# A nanobody interface with a cysteine hydrolase

The target is a cysteine hydrolase from an Anaerolineales bacterium.

Target sequence: MGQNKALLVLDTQVNMFDDEFHVYDGDRVLEVIGSLAKKARSSGSEVIYVRNNGGSGEPDEPGTPGWEIHSRIRPQEEDVIFDKSSPDAFEGTELQSYLDTQGVQQLIVVGMQTEMCVAKTCKKAVALGHKVTLVADGHTTFDWEEMTAVDAITQHNAELSKLADIKPATEVEF

Starting nanobody, numbered sequentially along the chain: QVQLVESGGGLVQAGGSLRLSCAASGSLFWAYTVGWYRQAPGKQRELVAAIYYDGSIEYADSVKGRFTLSRDNAKNTVYLQMNSLKPEDTAVYYCNVEYRRSYWGQGTQVTVSS

The two are predicted to dock like this:
């Protein structure tokens, strides 16, 4: 039962935690992700990391410190990492074929950015036939000119509830 | 660290066309806003056209129906096709990208003669 679920950790990379441009409530979100990763591993469920590859000179350029997955949620040896160059974690990656090979039918989604990779990956996963649970307090984003992070999180939890289960981390089972 | 390189400006007769290009050094997929502003001498910089992160496009009323904003994500380039140009369109045109910061090109002059 636990082996048909996986925790999907999106783009939780060092560059998101820059002193000047830090994601909203980043320390709490890291704690939530870390706790869920431990819970998933304890049940024998997969923990899958997705890491975004930025272009030359970008904060998430491969091989730079900012590109690395944050140390507080460091992958274990048995965990898998997929590198992507699109907001949709399925596009241009082996994620779908990996899920099929491992028999994963349900994705528990955390990470960032709420309105970008999180939203687009959730929608794609549902369109591909996966059951999706979005962890309501396990994703975040930056404040930006037209929308605060709090508003973005609130709106996307509401909108994605039409497609996915929205659960607080405390209610997530593996 | 996004660098923007504009091209395509110049002198054109009223009624003519120009195509502006803005090549970005980084991926435009991640931009919250990508677009063009313009500034005529003695005036405030004003929006011409913008693509937002959700794919919606906004045009200033003064250019609607005459200008078309598009992008080529494979080339990290944004285009502004300007048709039916008027002397009132004379300005320096600036490429703008919002990606955690606001990035601006150096500007390209468009001059429309009567």
């Amino acid at each position: 039962m636990g082996q048909n679920k996986a925790l999907l950790v999106l783009d939780t990379q060092v560059n998101m935690f820059d002193d000047e441009f830090h994601v909203y409530d980043g320390d709490r979100v890291l704690e939530v992700i870390g706790s869920l990763a431990k819970k998933a591993r304890s049940s024998g469920s997969e923990v899958i990391y997705v890491r975004n590859n930025g272009g030359s000179g970008e904060p998430d350029e491969p091989g730079t410190p900012g590109w690395e997955i944050h140390s507080r949620i460091r992958p274990q040896e048995e965990d898998v990492i997929f590198d992507k160059s699109s907001p949709d974690a399925f596009e241009g990656t082996e994620l779908q074929s990996y899920l099929d090979t491992q028999g994963v039918q349900q994705l528990i989604v955390v990470g960032m950015q709420t309105e970008m990779c999180v939203a687009k990956t959730c929608k794609k996963a549902v369109a591909l036939g996966h059951k999706v649970t979005l962890v309501a307090d396990g994703h975040t984003t930056f404040d930006w000119e037209e929308m605060t992070a709090v508003d973005a999180i609130t709106q996307h939890n509401a909108e994605l509830s039409k497609l996915a289960d929205i659960k607080p981390a405390t209610e997530v089972e593996f | 660290q996004v660098q923007l390189v504009e091209s395509g400006g110049g002198l054109v007769q009223a009624g003519g066309s120009l195509r502006l290009s803005c090549a970005a050094s980084g991926s435009l997929f991640w931009a919250y806003t990508v677009g063009w502003y313009r500034q005529a001498p003695g005036k405030q910089r004003e929006l011409v056209a913008a693509i937002y992160y959700d794919g919606s496009i906004e045009y200033a009323d003064s250019v609607k129906g005459r200008f078309t904003l598009s992008r080529d994500n494979a080339k990290n380039t944004v285009y502004l096709q300007m048709n039916s140009l008027k002397p009132e369109d004379t300005a320096v045109y600036y490429c703008n990208v919002e990606y955690r910061r606001s990035y601006w090109g150096q500007g390209t002059q468009v001059t429309v003669s009567s």

Every structure here is a computed model, and every binding outcome a prediction rather than a measurement.

## CDR1 and its neighbouring loops

Trial 1 makes Phe29→Val/Tyr32→Ala in CDR1 of the starting binder, which has no reliable pose and hence no assignable contacts. The pair lowers predicted affinity. The variant also lacks a dependable pose, so contacts offer no explanation.

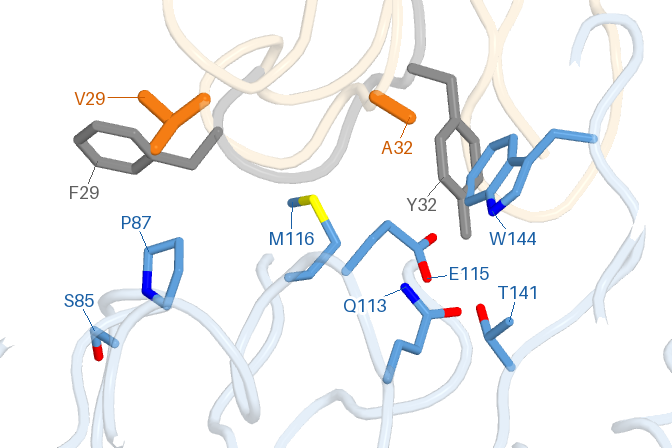
Phe29→Val/Tyr32→Ala near target Pro87, Glu115 and Trp144, with old side chains gray, new ones orange and target residues blue. The close-ups each come from a single predicted structure, whose polar contacts are dashed; the text follows the consensus of the predictions, so the two can differ.

Trial 2 combines Tyr32→Ile/Arg100→Gly in CDR1 and CDR3, again without known contacts. Modelled affinity declines from the running best, still the starting design, and the placement remains uncertain.

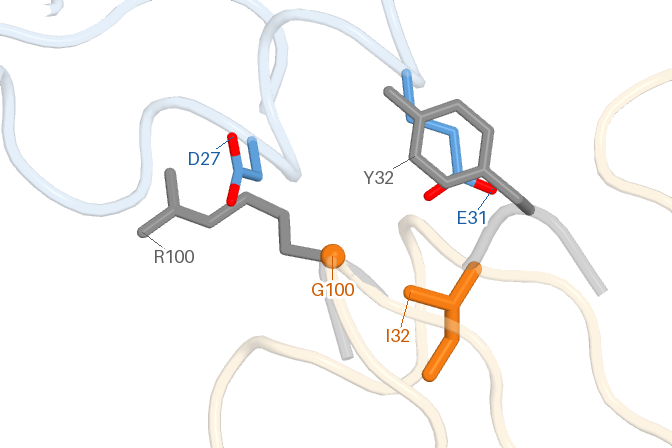
Tyr32→Ile/Arg100→Gly with target Asp27 and Glu31, the old binder overlaid on the new pose.

Trial 3 introduces Trp30→Tyr/Ser56→Thr in CDR1 and CDR2 of that same unplaced binder. The predicted complex is tighter, and this becomes the running best. A well-defined pose emerges, with Tyr30 hydrogen-bonding to target Asp11 and packing against Gln113, Met116 and Cys117. Thr56 makes no lasting contact, so the tyrosine is the likelier cause, though it is not tested alone.

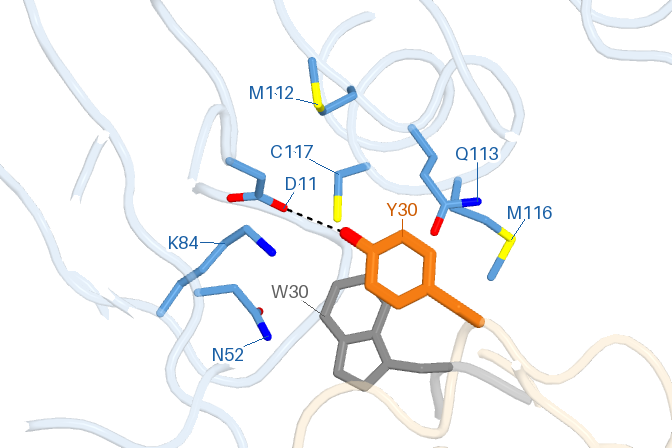
Trp30→Tyr among target Asp11, Gln113, Met116 and Cys117.

Trial 4 makes Gly26→Tyr/Ser27→Asn/Tyr30→Val/Arg100→Met. Besides Tyr30's contacts, this involves Gly26, which grazes target Gly54, Gly55 and Glu58; Ser27, hydrogen-bonded to target Asn52 and Glu58; and Arg100, which bonds to target Asn15 and lies against Phe21 and Phe142. The set is a loss for predicted binding. The pose becomes unreliable, perhaps because several polar anchors disappear together.

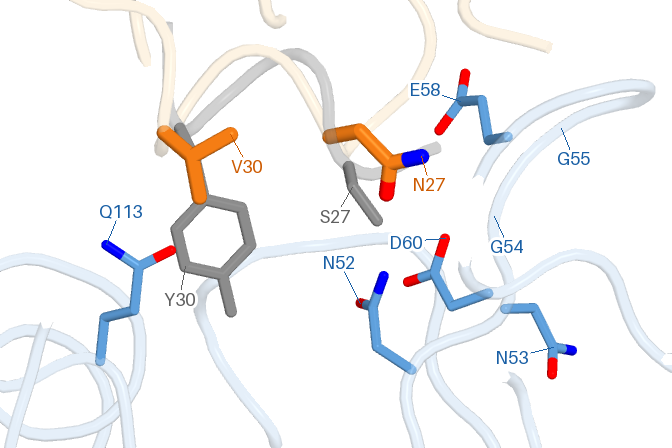
Ser27→Asn/Tyr30→Val overlaid on the earlier pose, near target Asn52, Glu58 and Gln113.

## The aromatic contacts

Trial 5, Tyr30→Arg/Tyr53→Met, replaces the tyrosine bonded to target Asp11 and a CDR2 tyrosine resting on target Glu115, Trp144 and Met147. It sharply lowers predicted affinity. No clear pose survives, suggesting that flexible chains substitute poorly for one or both rings.

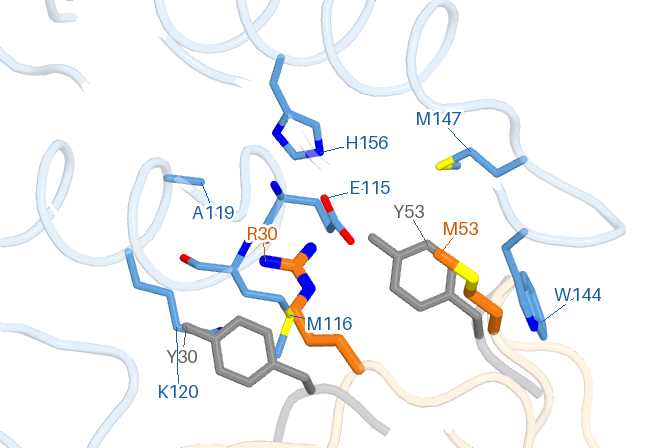
Tyr30→Arg/Tyr53→Met overlaid on the earlier pose, near target Glu115, Met116 and Trp144.

Trial 6 makes Tyr30→Trp/Thr33→Tyr/Asp54→Ser/Tyr99→Phe. Tyr30 sits as before, Thr33 brushes target Trp144, Asp54 has no stable partner, and Tyr99 hydrogen-bonds to target Gln113. Computed affinity falls below the running best. The binder's placement is uncertain; removing Tyr30's hydroxyl may contribute, but the effects cannot be separated.

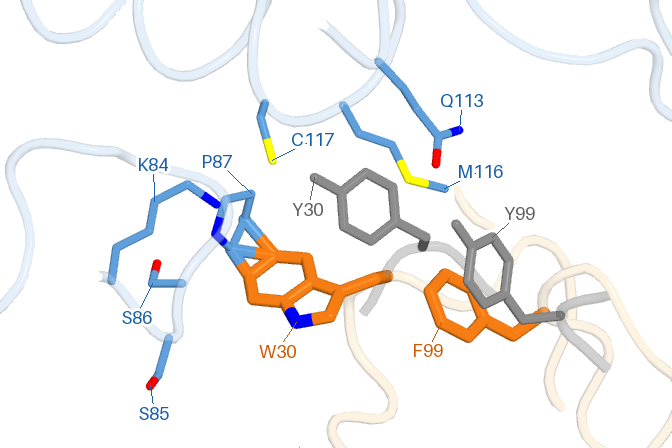
Tyr30→Trp/Tyr99→Phe near target Ser86, Pro87 and Gln113.

Trial 7 tests Tyr53→Phe alone, removing only the hydroxyl from the ring on target Glu115, Trp144 and Met147. The modelled complex is much weaker and has no dependable pose. The hydroxyl seems to matter in this background, although it has no identified hydrogen bond to explain why.

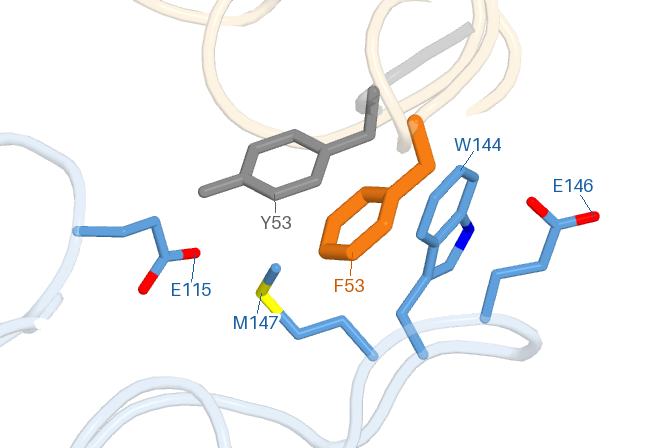
Tyr53→Phe overlaid on the earlier pose, beside target Glu115, Trp144 and Met147.

## CDR3 and the surrounding contacts

Trial 8, Tyr99→Glu, replaces the CDR3 residue hydrogen-bonded to target Gln113. It is a gain for predicted binding and is carried forward. Glu99 lies near target Glu58, a like-charge pairing that hardly explains the result. However, the pose shifts: Tyr30 trades target Asp11 for hydrogen bonds to Asn52 and the backbone of Ser85 and Ser86. This reseating plausibly outweighs the packing lost between binder Val2 and target Glu58, and between binder Phe29 and target Ser86.

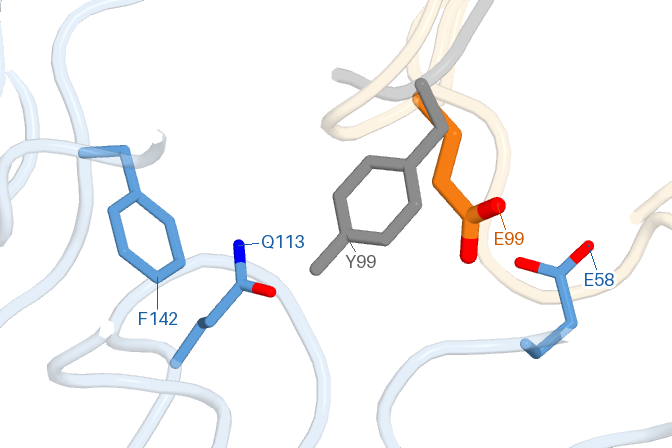
Tyr99→Glu with target Glu58, Gln113 and Phe142.

Trial 9 makes Phe29→Trp/Arg100→Phe. Phe29 rests on target Pro87, while Arg100 bonds to target Asn15 and packs against Phe21 and Phe142. The pair greatly lowers predicted affinity, leaving the pose unresolved. Phenylalanine cannot reproduce arginine's side-chain hydrogen bonding, and tryptophan may be too bulky at position 29.

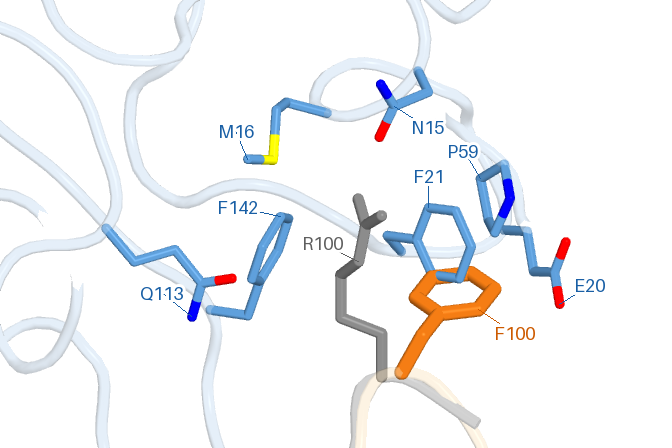
Arg100→Phe overlaid on the earlier pose, near target Asn15, Phe21 and Phe142.

Trial 10, Tyr32→Phe/Tyr53→Met, alters two rings that pack on target Glu115, Met116 and Trp144; Tyr32 also hydrogen-bonds to Gln113 and Glu115. Modelled affinity declines steeply from the running best. No reliable pose remains, possibly because position 32 loses its polar group while position 53 loses its ring.

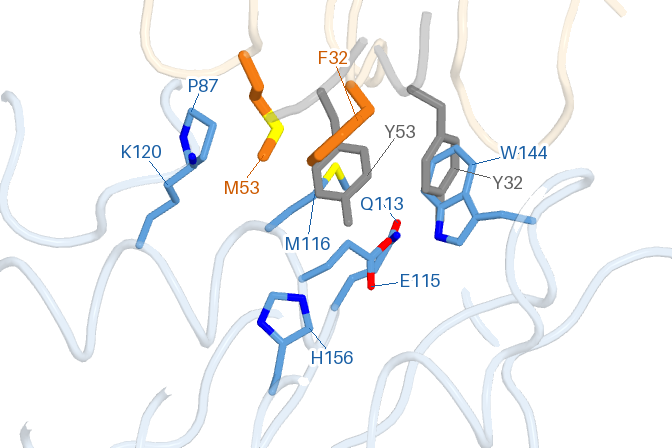
Tyr32→Phe/Tyr53→Met near target Gln113, Glu115, Met116 and Trp144.

Trial 11 introduces Tyr53→Gly/Arg100→His, changing both the ring beside target Trp144 and the arginine reaching target Asn15. The predicted complex is far weaker, with no settled pose. Glycine offers no side-chain packing, and histidine probably lacks arginine's reach.

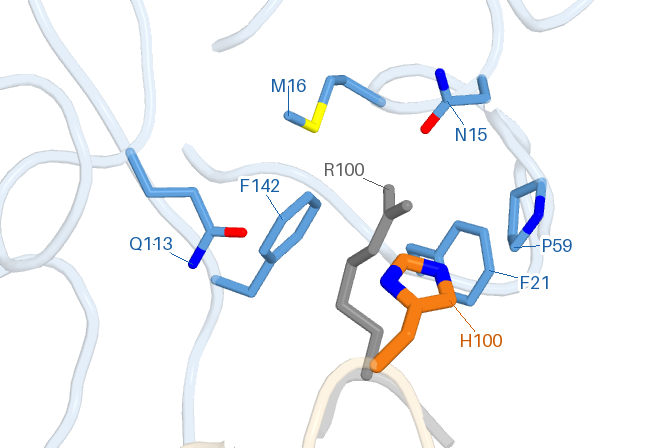
Arg100→His overlaid on the earlier pose, near target Asn15, Phe21 and Phe142.

Trial 12, Tyr30→Trp/Thr56→Ser, restores two starting residues. Tyr30 bonds to target Asn52, Ser85 and Ser86, whereas Thr56 has no persistent contact. The reversion is a large loss for predicted binding. Trp30 still packs on target Asn52, Ser86 and Pro87 but makes none of those hydrogen bonds, suggesting that filling this site is insufficient. Binder Gln1 also loses its backbone bond to target Ser56, and binder Tyr52 its packing on target Trp144.

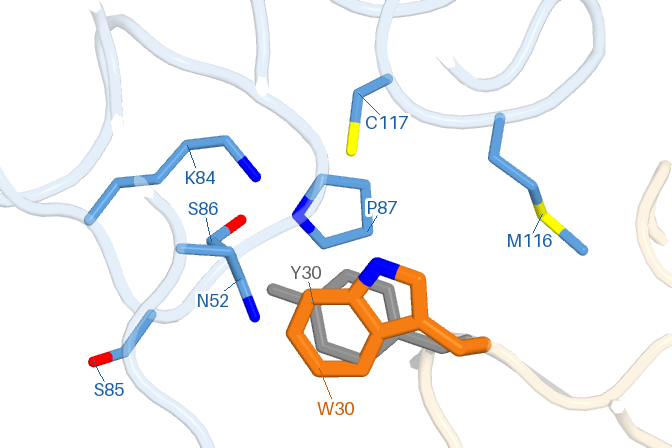
Tyr30→Trp beside target Asn52, Ser85, Ser86 and Pro87.

Trial 13 makes Tyr53→Phe/Arg101→Asn. Tyr53 lies on target Glu115, Met116 and Trp144; Arg101 forms a salt bridge with target Glu20 and packs against Phe21 and Pro59. The pair markedly lowers predicted affinity, and the pose is indeterminate. Losing the salt bridge is a plausible cause, but Tyr53→Phe was already costly alone.

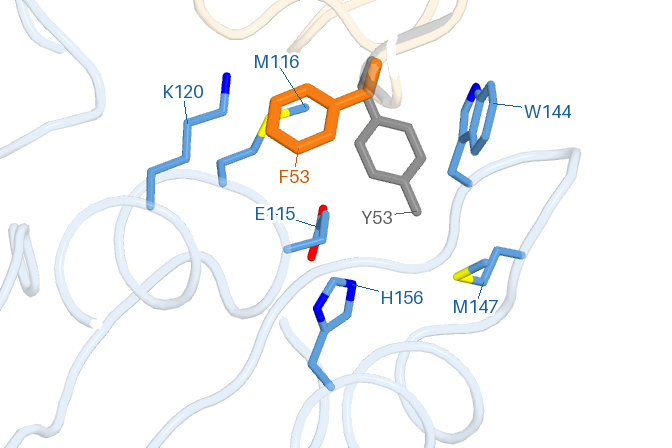
Tyr53→Phe overlaid on the earlier pose, near target Glu115, Met116 and Trp144.

## The surface around target Trp144

Trial 14 combines Phe29→Asn/Tyr32→His/Tyr52→Lys/Tyr53→Phe. Phe29 touches target Pro87, the three tyrosines all pack on target Trp144, and Tyr32 bonds to target Gln113 and Glu115. Computed affinity improves on the running best, and all four substitutions are kept. Asn29 retains the Pro87 contact, His32 keeps the Glu115 bond, and Lys52 forms a salt bridge with target Glu146. Phe53 now packs on target Pro87, Met116 and Lys120. Its earlier cost thus appears to depend on context, perhaps on its neighbours, though no single substitution can be credited.

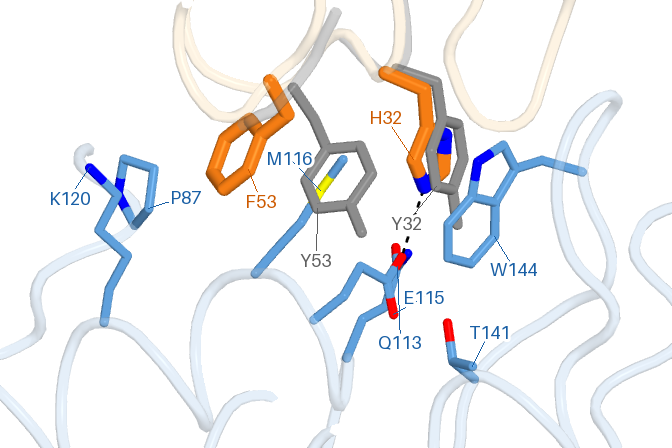
Tyr32→His/Tyr53→Phe among target Pro87, Glu115, Met116, Lys120 and Trp144.

Trial 15 introduces Gly26→Phe/Glu98→Asp at CDR1 and CDR3 positions that currently lack stable target contacts. The modelled complex is tighter, and both are retained. Phe26 only skims target Glu58, and Asp98 sits near the like-charged target Glu145, so neither directly explains the gain. Elsewhere, binder Val2 packs on target Gly57 and Glu58, and Thr33 bonds to target Glu146. Meanwhile, Lys52 loses its salt bridge, His32 its Met116 packing, and Val2 its backbone bond to Glu58.

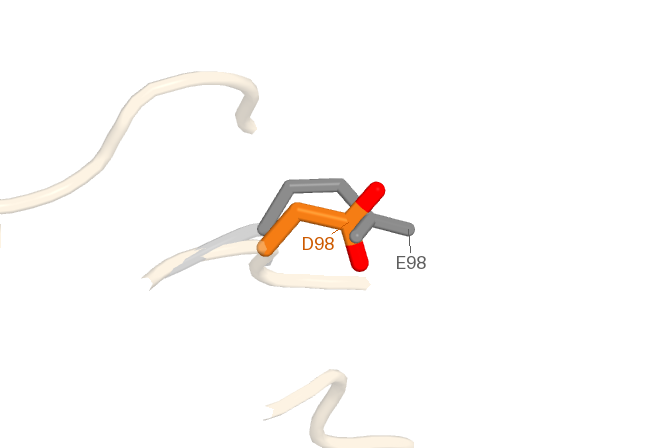
Glu98→Asp, with no target residue near enough to be drawn.

## What the target asks of a binder

The best design is that of trial 15, which has a well-defined interface and is predicted to bind far better than the starting nanobody.

Final sequence: QVQLVESGGGLVQAGGSLRLSCAASFSLNYAHTVGWYRQAPGKQRELVAAIKFDGTIEYADSVKGRFTLSRDNAKNTVYLQMNSLKPEDTAVYYCNVDERRSYWGQGTQVTVSS

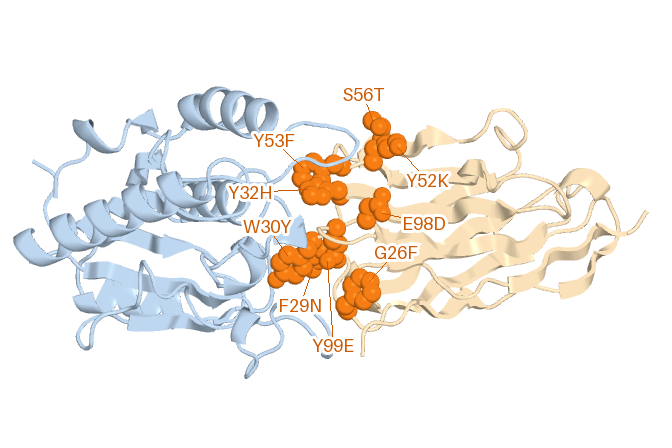
The final complex, with the target pale blue, the binder pale orange and side chains that differ from the start as orange spheres.

The predictions favor tyrosine at binder position 30, packing on target Asn52, Ser86 and Pro87 while hydrogen-bonding to Asn52 and the Ser85–Ser86 backbone. Around target Glu115, Met116 and Trp144, they favor a hydrogen-bonding ring at position 32 and an aromatic at 53. Phenylalanine serves at 53 only in designs that also carry Asn29, His32 and Lys52.

In CDR3, they favor long, basic side chains: Arg100 reaches target Asn15 across Phe21 and Phe142, and Arg101 pairs with target Glu20. Glutamate is preferred to tyrosine at 99, apparently through the pose it permits.

The changes to avoid are replacing Tyr30 or either arginine, stripping the polar group from 32, and removing the ring at 53, although all were tested only alongside other substitutions. Nearby like charges need not rule out a design, since the best one tolerates them at positions 98 and 99.